Editing a minibinder against a winged helix-turn-helix regulator

The target is a winged helix-turn-helix transcriptional regulator from Actinomycetes.

Target sequence: MSGLSTAVRVRILAHLLDSPATVTELTQDLGLSQAAVSNHLRILRHLNLAKGTREGKNVVYSLPDNHVRTMISEIFEHIQHEDDDFQ

Starting binder sequence: MSSRREARLRFLQSLARQLHEQFEEAIRRLEEDDDGDEDYVEAAREMSADLRELTARVIESRERRLRRERQ

Predicted structure:
Amino acid sequence: MSGLSTAVRVRILAHLLDSPATVTELTQDLGLSQAAVSNHLRILRHLNLAKGTREGKNVVYSLPDNHVRTMISEIFEHIQHEDDDFQ
Amino acid sequence: MSSRREARLRFLQSLARQLHEQFEEAIRRLEEDDDGDEDYVEAAREMSADLRELTARVIESRERRLRRERQ
Repeated sequence: MSGLSTAVRVRILAHLLDSPATVTELTQDLGLSQAAVSNHLRILRHLNLAKGTREGKNVVYSLPDNHVRTMISEIFEHIQHEDDDFQ
Repeated sequence: MSSRREARLRFLQSLARQLHEQFEEAIRRLEEDDDGDEDYVEAAREMSADLRELTARVIESRERRLRRERQ
């Protein structure tokens, strides 16, 4: 639909909206390199759009609060209904 | 016009403003680091701009719906 729905950053956020994830899970599910996923997560954390929590030997990433979750959810709903017939 | 829809729009506008201010502050801190990684700063700018544009479109879409309901 829009070019923004294919951006790596948006794809990572969409995954986190559905469930928390480790870097390994994100690389596998999104088909991205570990370096690319780690770099984007670092930026997302800096912008306070992701947080990392240590669970055992891994760091699990998630959306940091309900306000971020709400806006990301609204963005994806809008992308799915971006076509010109929205009423 | 439903007051719930208007309240939701105001909430989303406030949230978008909060996120925008948060992004601007984060970018400013990165730019002030003279020895910072310029590729990282540019990536952060791009991400912030993409998300600002998406939130603006969400807000505009809801505003248009409210205007049509008033007409």

All structures and binding effects here are computed, and only experiments could confirm them.

The starting design is our first baseline, and the first mutant combines A26V and L54R. A26, in the binder's first helix, rests against target L47, while L54, in its second helix, lies against target I75 and I79. The mutant comes out far behind in the prediction. It has no reliable placement on the target. Pushing a charged arginine between hydrophobic side chains is probably costly, but the branched valine may also fit badly, and the pair cannot be separated.

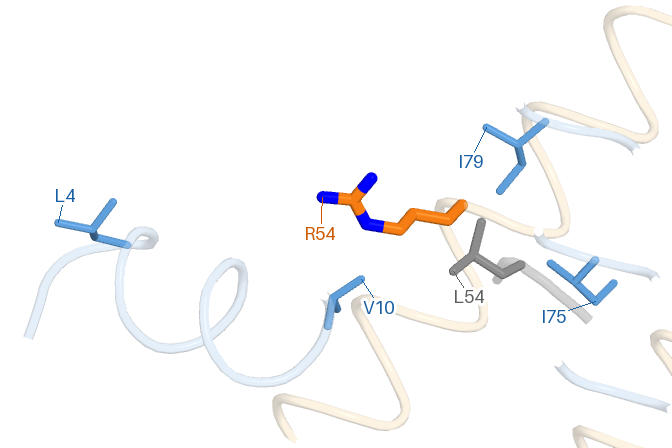
Binder edit L54R near target V10, I75 and I79, with the old side chain gray, the new one orange and target residues blue. Here and below, any dashes link polar atoms that lie close in one sampled model; the description keeps to bonds found in a majority of the models.

The next edit is F11L, in the first helix, where the phenylalanine only grazes target H67 and T70. Predicted affinity is essentially unchanged. The leucine makes no lasting contact with the target, which suggests that the ring contributes little in this design. The baseline keeps F11.

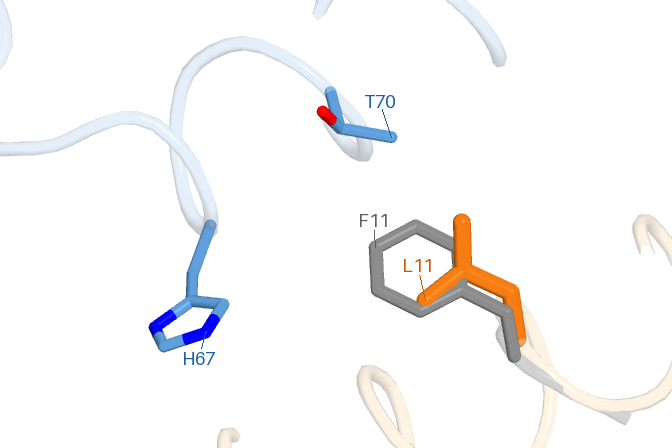
Binder edit F11L beside target H67 and T70.

R68L replaces an arginine near the end of the second helix that brushes target F86. This mutant comes out level with the baseline in the prediction and is not carried forward. The leucine does not settle against the target, so simply offering a hydrophobic side chain near an aromatic one seems insufficient to create a useful contact.

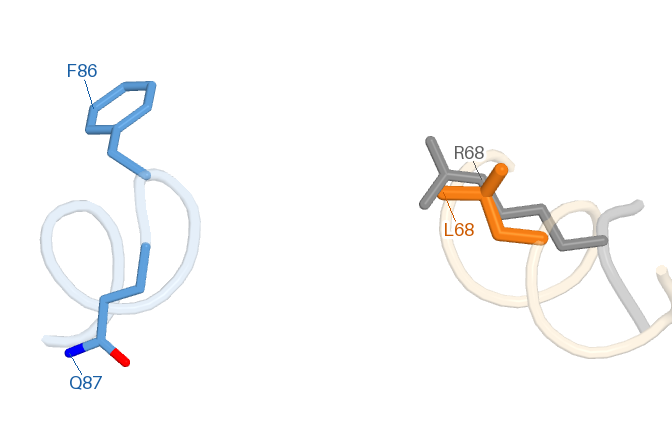
Binder edit R68L with target F86 and Q87.

L12N changes a first-helix leucine that lies against target E74. The result is a far poorer predicted binder, with no dependable bound structure. Although glutamate is charged at its tip, its stem offers nonpolar surface that leucine can cover. Asparagine is shorter, polar and less favorable in a helix, so it probably weakens both that packing and the helix supporting it.

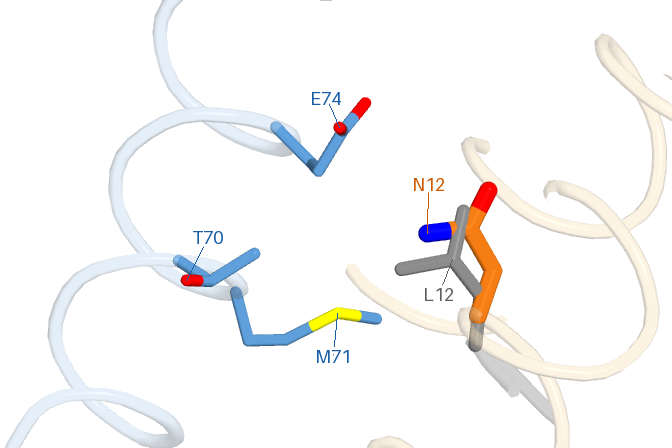
Binder edit L12N with target T70, M71 and E74.

L51F and T55D come together, a turn apart on the second helix. Binder L51 contacts target L13, and binder T55 contacts target M71. Predicted affinity is much lower, and the model cannot dock the mutant with confidence. The larger ring may crowd its site, and the aspartate brings a charge up against a methionine. Either could account for the loss.

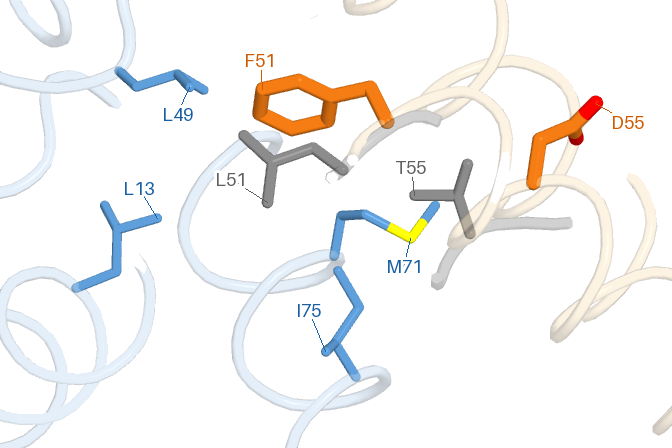
Binder edits L51F and T55D, overlaid on the baseline pose, with target L13, L49, M71 and I75.

Y40F removes a hydroxyl group early in the second helix. The tyrosine lies against target R42 and I43 and forms a hydrogen bond to the backbone of R42. The mutant comes out ahead in the prediction and becomes the baseline. The hydrogen bond is gone, but F40 still meets R42 and I43 and now reaches target H46 too. The ring may settle better without its hydroxyl. An interface hydrogen bond has to repay the cost of taking its partners out of water, and this one may not have done so.

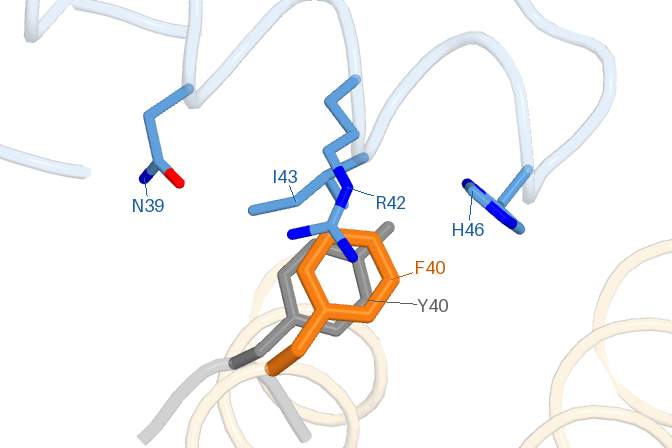
Binder edit Y40F among target N39, R42, I43 and H46.

A26Q and I27L alter neighbors in the first helix. The alanine sits against target L47, which the isoleucine touches only lightly. This mutant is a poorer predicted binder than the baseline. Q26 contacts target L47 and N48, and L27 now rests on L47, so the added contacts do not explain the decline. More contact need not mean a better fit, and neither edit is kept.

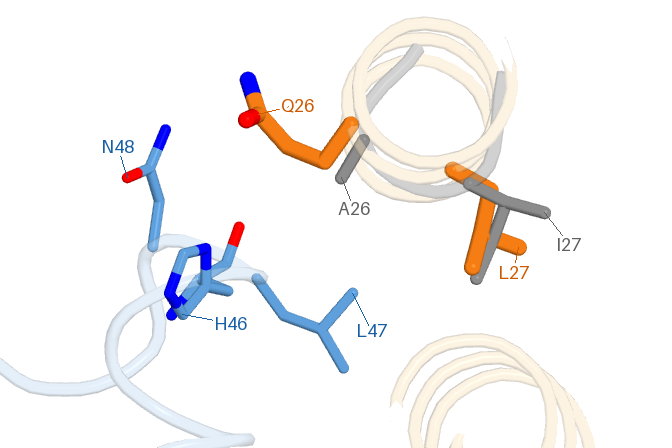
Binder edits A26Q and I27L with target H46, L47 and N48.

The next mutant pairs D37S with R62L. D37 lies in the binder's connecting loop with no regular target partner, whereas R62, in the second helix, forms a salt bridge with target E74. Predicted affinity is far lower. No trustworthy complex emerges. Losing the salt bridge is the more obvious explanation, since leucine cannot pair with a carboxylate, but an effect of the loop edit cannot be excluded.

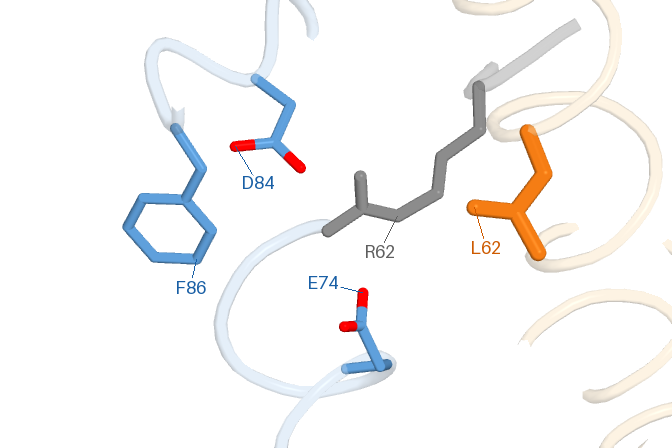
Binder edit R62L, overlaid on the baseline pose, with target E74, D84 and F86.

V58S acts on a second-helix valine nestled among target E74, I75 and H78. In the prediction it falls far behind the baseline, and its position on the target becomes uncertain. Valine presumably fills the space between these residues with nonpolar surface. Serine would leave part of that space empty and put a hydroxyl where water has limited access.

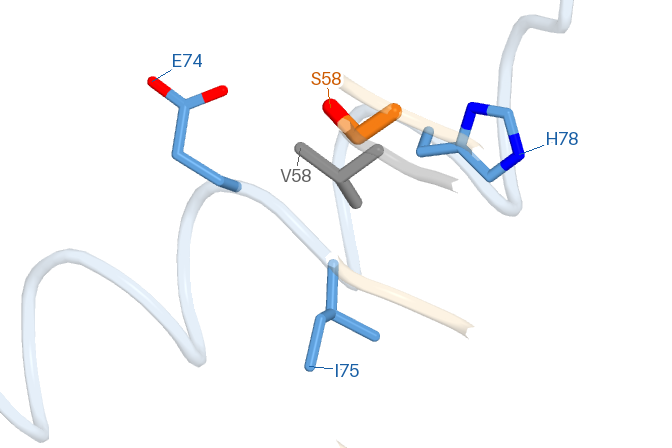
Binder edit V58S, overlaid on the baseline pose, with target E74, I75 and H78.

Q22I and L54P change one residue in each helix. Binder Q22 lies against target N48 and hydrogen-bonds to the backbone at L47 and N48, while binder L54 contacts target I75. The mutant is a much poorer predicted binder and has no convincing docked arrangement. Isoleucine cannot make the glutamine's side-chain hydrogen bonds, and proline tends to break a helix. With both present, we cannot say how much each matters.

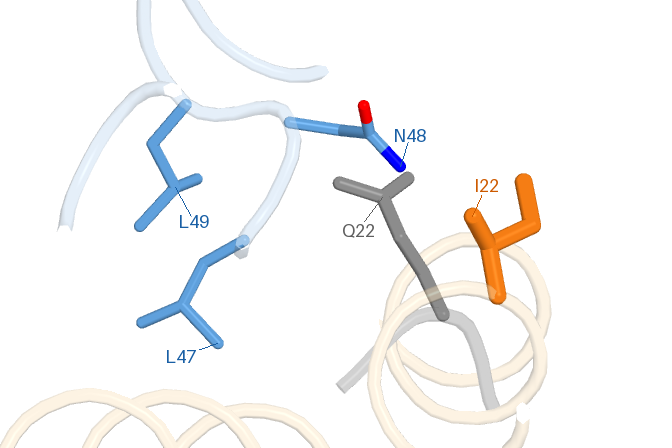
Binder edit Q22I, overlaid on the baseline pose, with target L47, N48 and L49.

A26I returns to the first-helix alanine that faces target L47, this time as a single edit. Predicted affinity is much lower, and the model finds no secure way to seat the binder. Space here is probably tight. Valine and isoleucine both branch close to the backbone, and both mutants carrying them lose their placement. The mutant with the more flexible glutamine stays docked, though it also trails its baseline.

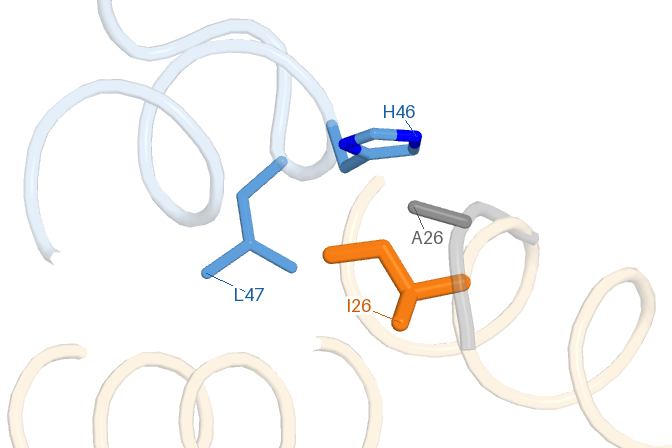
Binder edit A26I, overlaid on the baseline pose, with target H46 and L47.

S48N enlarges a second-helix serine that touches target L47. The prediction puts this mutant far behind. N48 of the binder makes no consistent target contact, and binder Q22 loses its hydrogen bond to the backbone of target N48. Meanwhile binder I27, A43 and L51 gain contacts with target L47, I43 and L49, respectively. The asparagine may shift how the helices sit, trading a well-placed polar interaction for less useful packing.

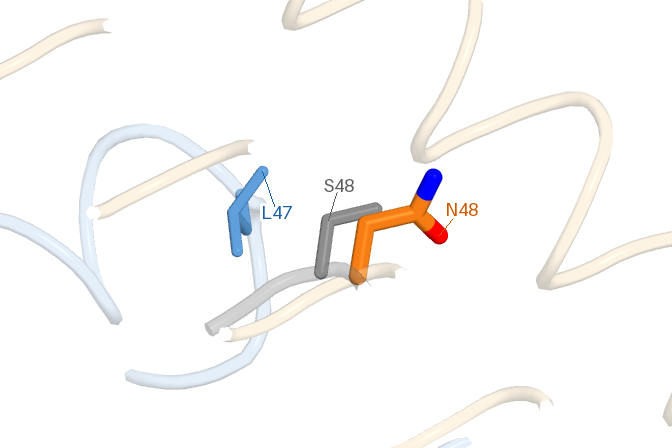
Binder edit S48N beside target L47.

A16L changes a first-helix alanine that just reaches target M71. This gives a far poorer predicted binder, for which no bound position is reliable. A light contact does not imply spare room. Binder L15, L19 and T55 already surround that methionine, and a leucine may crowd them or push the binder's own helices apart.

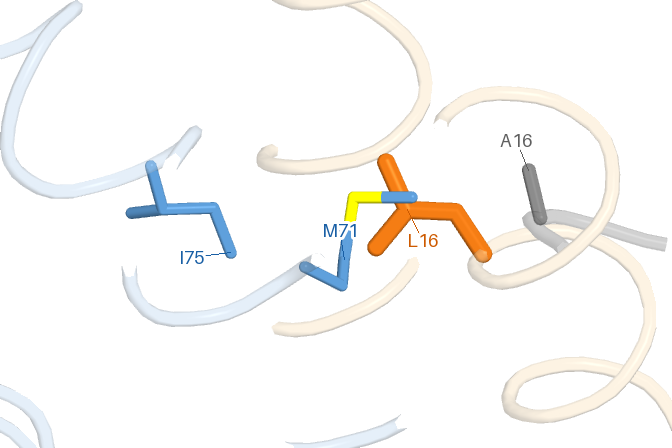
Binder edit A16L, overlaid on the baseline pose, with target M71 and I75.

T55S removes a single methyl group from the second-helix threonine that rests against target M71. Predicted affinity is far lower, and the binder no longer docks convincingly. Because serine keeps the hydroxyl, the methyl is the likely contributor, supplying close nonpolar contact with the methionine. The earlier mutant containing T55D also lacks this group, which fits that reading.

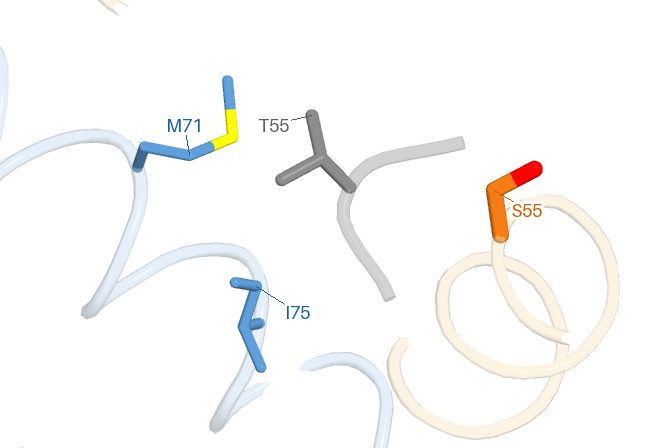
Binder edit T55S, overlaid on the baseline pose, with target M71 and I75.

E69R reverses a charge at the end of the second helix, where the glutamate has no stable target contact. The mutant is neither a better nor a poorer predicted binder, and the baseline stands. The arginine finds no steady partner either, and a new contact between binder T55 and target I75 brings no evident benefit. This position probably faces mostly solvent.

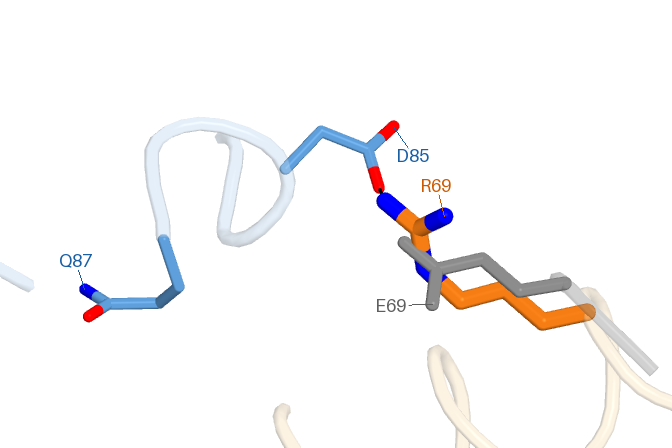
Binder edit E69R with target D85 and Q87.

L15I and A44V are made together. L15, in the first helix, lies across target H67, T70 and M71, and A44, in the second, skims target I43 and L47. Predicted affinity is higher, and both edits enter the baseline. I15 keeps the leucine's partners, while V44 sits against target H46 and L47. Elsewhere, binder L12 gains contact with target M71, and binder A26 trades target L47 for H46, adding a hydrogen bond through its own backbone. Valine may fill space that alanine left open, but the gain could come from either edit or both.

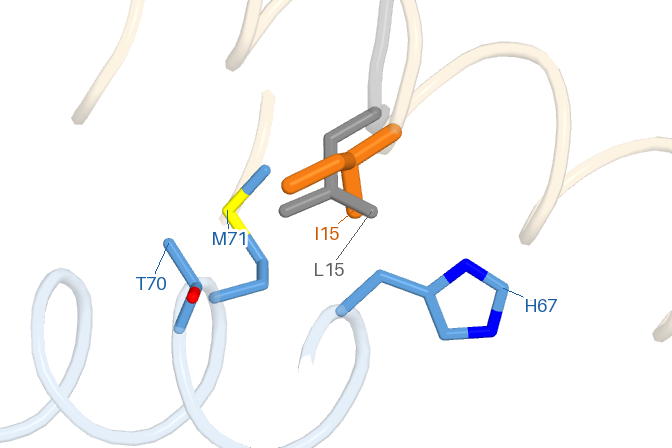
Binder edit L15I with target H67, T70 and M71.

M47A shortens a second-helix methionine that reaches target R9, I43, L44 and L47. The mutant is a better predicted binder and takes over as the baseline. A47 retains only the contact with R9. Binder V44 also loses target H46, and binder L51 loses target L49, so the contacts offer no direct explanation for the gain. Perhaps the long methionine was crowded, and alanine, which strongly favors helices, lets the surfaces meet with less strain.

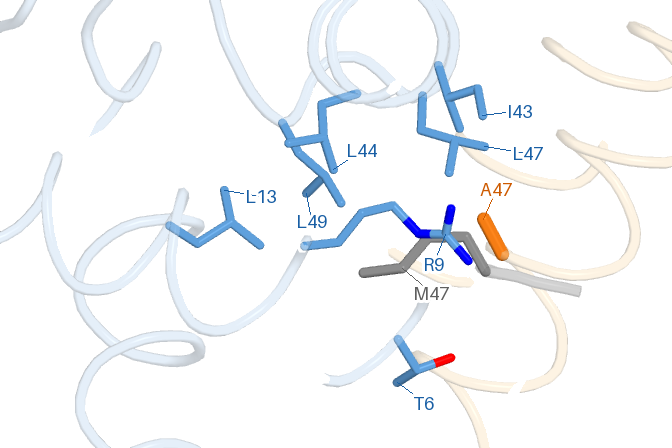
Binder edit M47A with target R9, I43, L44, L47 and their neighbors.

I15F and Q18I both lie in the first helix. Binder I15 covers target H67, T70 and M71, and binder Q18 hydrogen-bonds to H67. The mutant comes out far behind in the prediction. F15 contacts target H67, V68 and M71, leaving T70 to binder F11, and I18 has no lasting target contact. Binder Q22 also loses its hydrogen bonds to the backbone at target L47 and N48. New salt bridges, from binder R62 to target E77 and binder R65 to target D85, do not make up the difference. The bulky ring may displace the helix, or the missing Q18 bond may loosen it. Both edits are dropped.

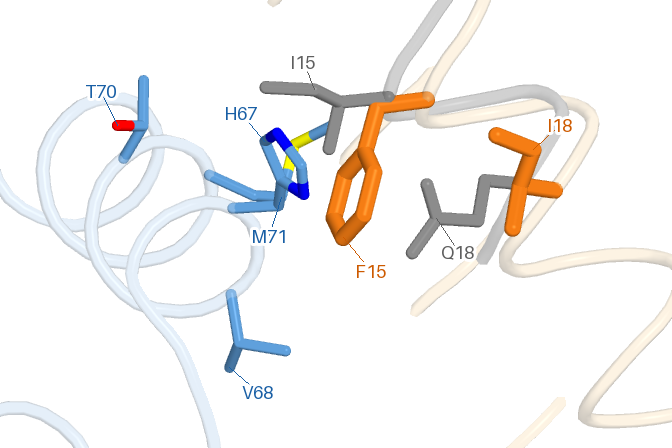
Binder edits I15F and Q18I with target H67, V68, T70 and M71.

The best design overall carries L15I, Y40F, A44V and M47A. Its predicted affinity is far higher than that of the starting design, and its interface is modelled with confidence.

Final binder sequence: MSSRREARLRFLQSIARQLHEQFEEAIRRLEEDDDGDEDFVEAVREASADLRELTARVIESRERRLRRERQ

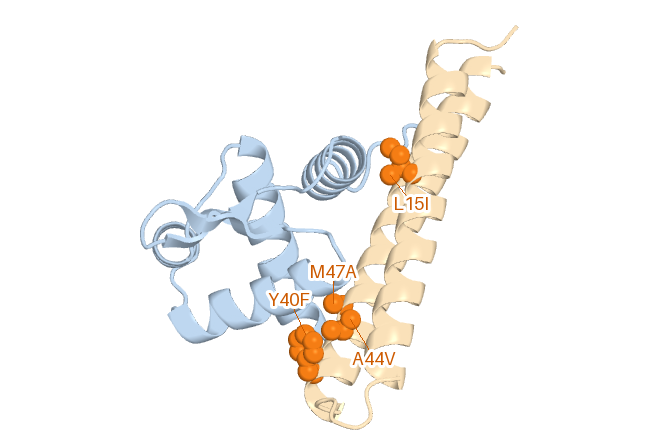
The final complex, with the target pale blue, the binder pale orange and side chains that differ from the start shown as orange spheres.

Against this target, the predictions favor closely fitted, mostly nonpolar side chains along the helix that carries target H67, T70, M71, E74, I75 and H78. Binder L12, I15, L19, L54, T55 and V58 cover that surface. Single edits give the clearest support for leucine at 12, threonine at 55 and valine at 58, where the smaller, more polar replacements are each predicted to cost a great deal.

Around target R42, I43, H46 and L47, the predictions favor phenylalanine over tyrosine at binder position 40, with binder F23, L30 and V44 supplying further packing. Small residues are preferred at binder positions 16, 26, 47 and 48, so added bulk there is best avoided.

Polar contacts border this packing. Binder Q18 bonds to target H67, binder Q22 to the backbone at target L47 and N48, and binder R8 and R62 pair with target E74. Mutants that replace Q18, Q22 or R62 are much poorer predicted binders, though each carries a second edit. Binder R64 and R68 pair with target D85 in the final model, but the earlier edits at 68 and 69 make little predicted difference. Overall, the predictions favor keeping these glutamines and the arginines facing E74, keeping charges and proline out of the hydrophobic contacts, and choosing each side chain to match the room available.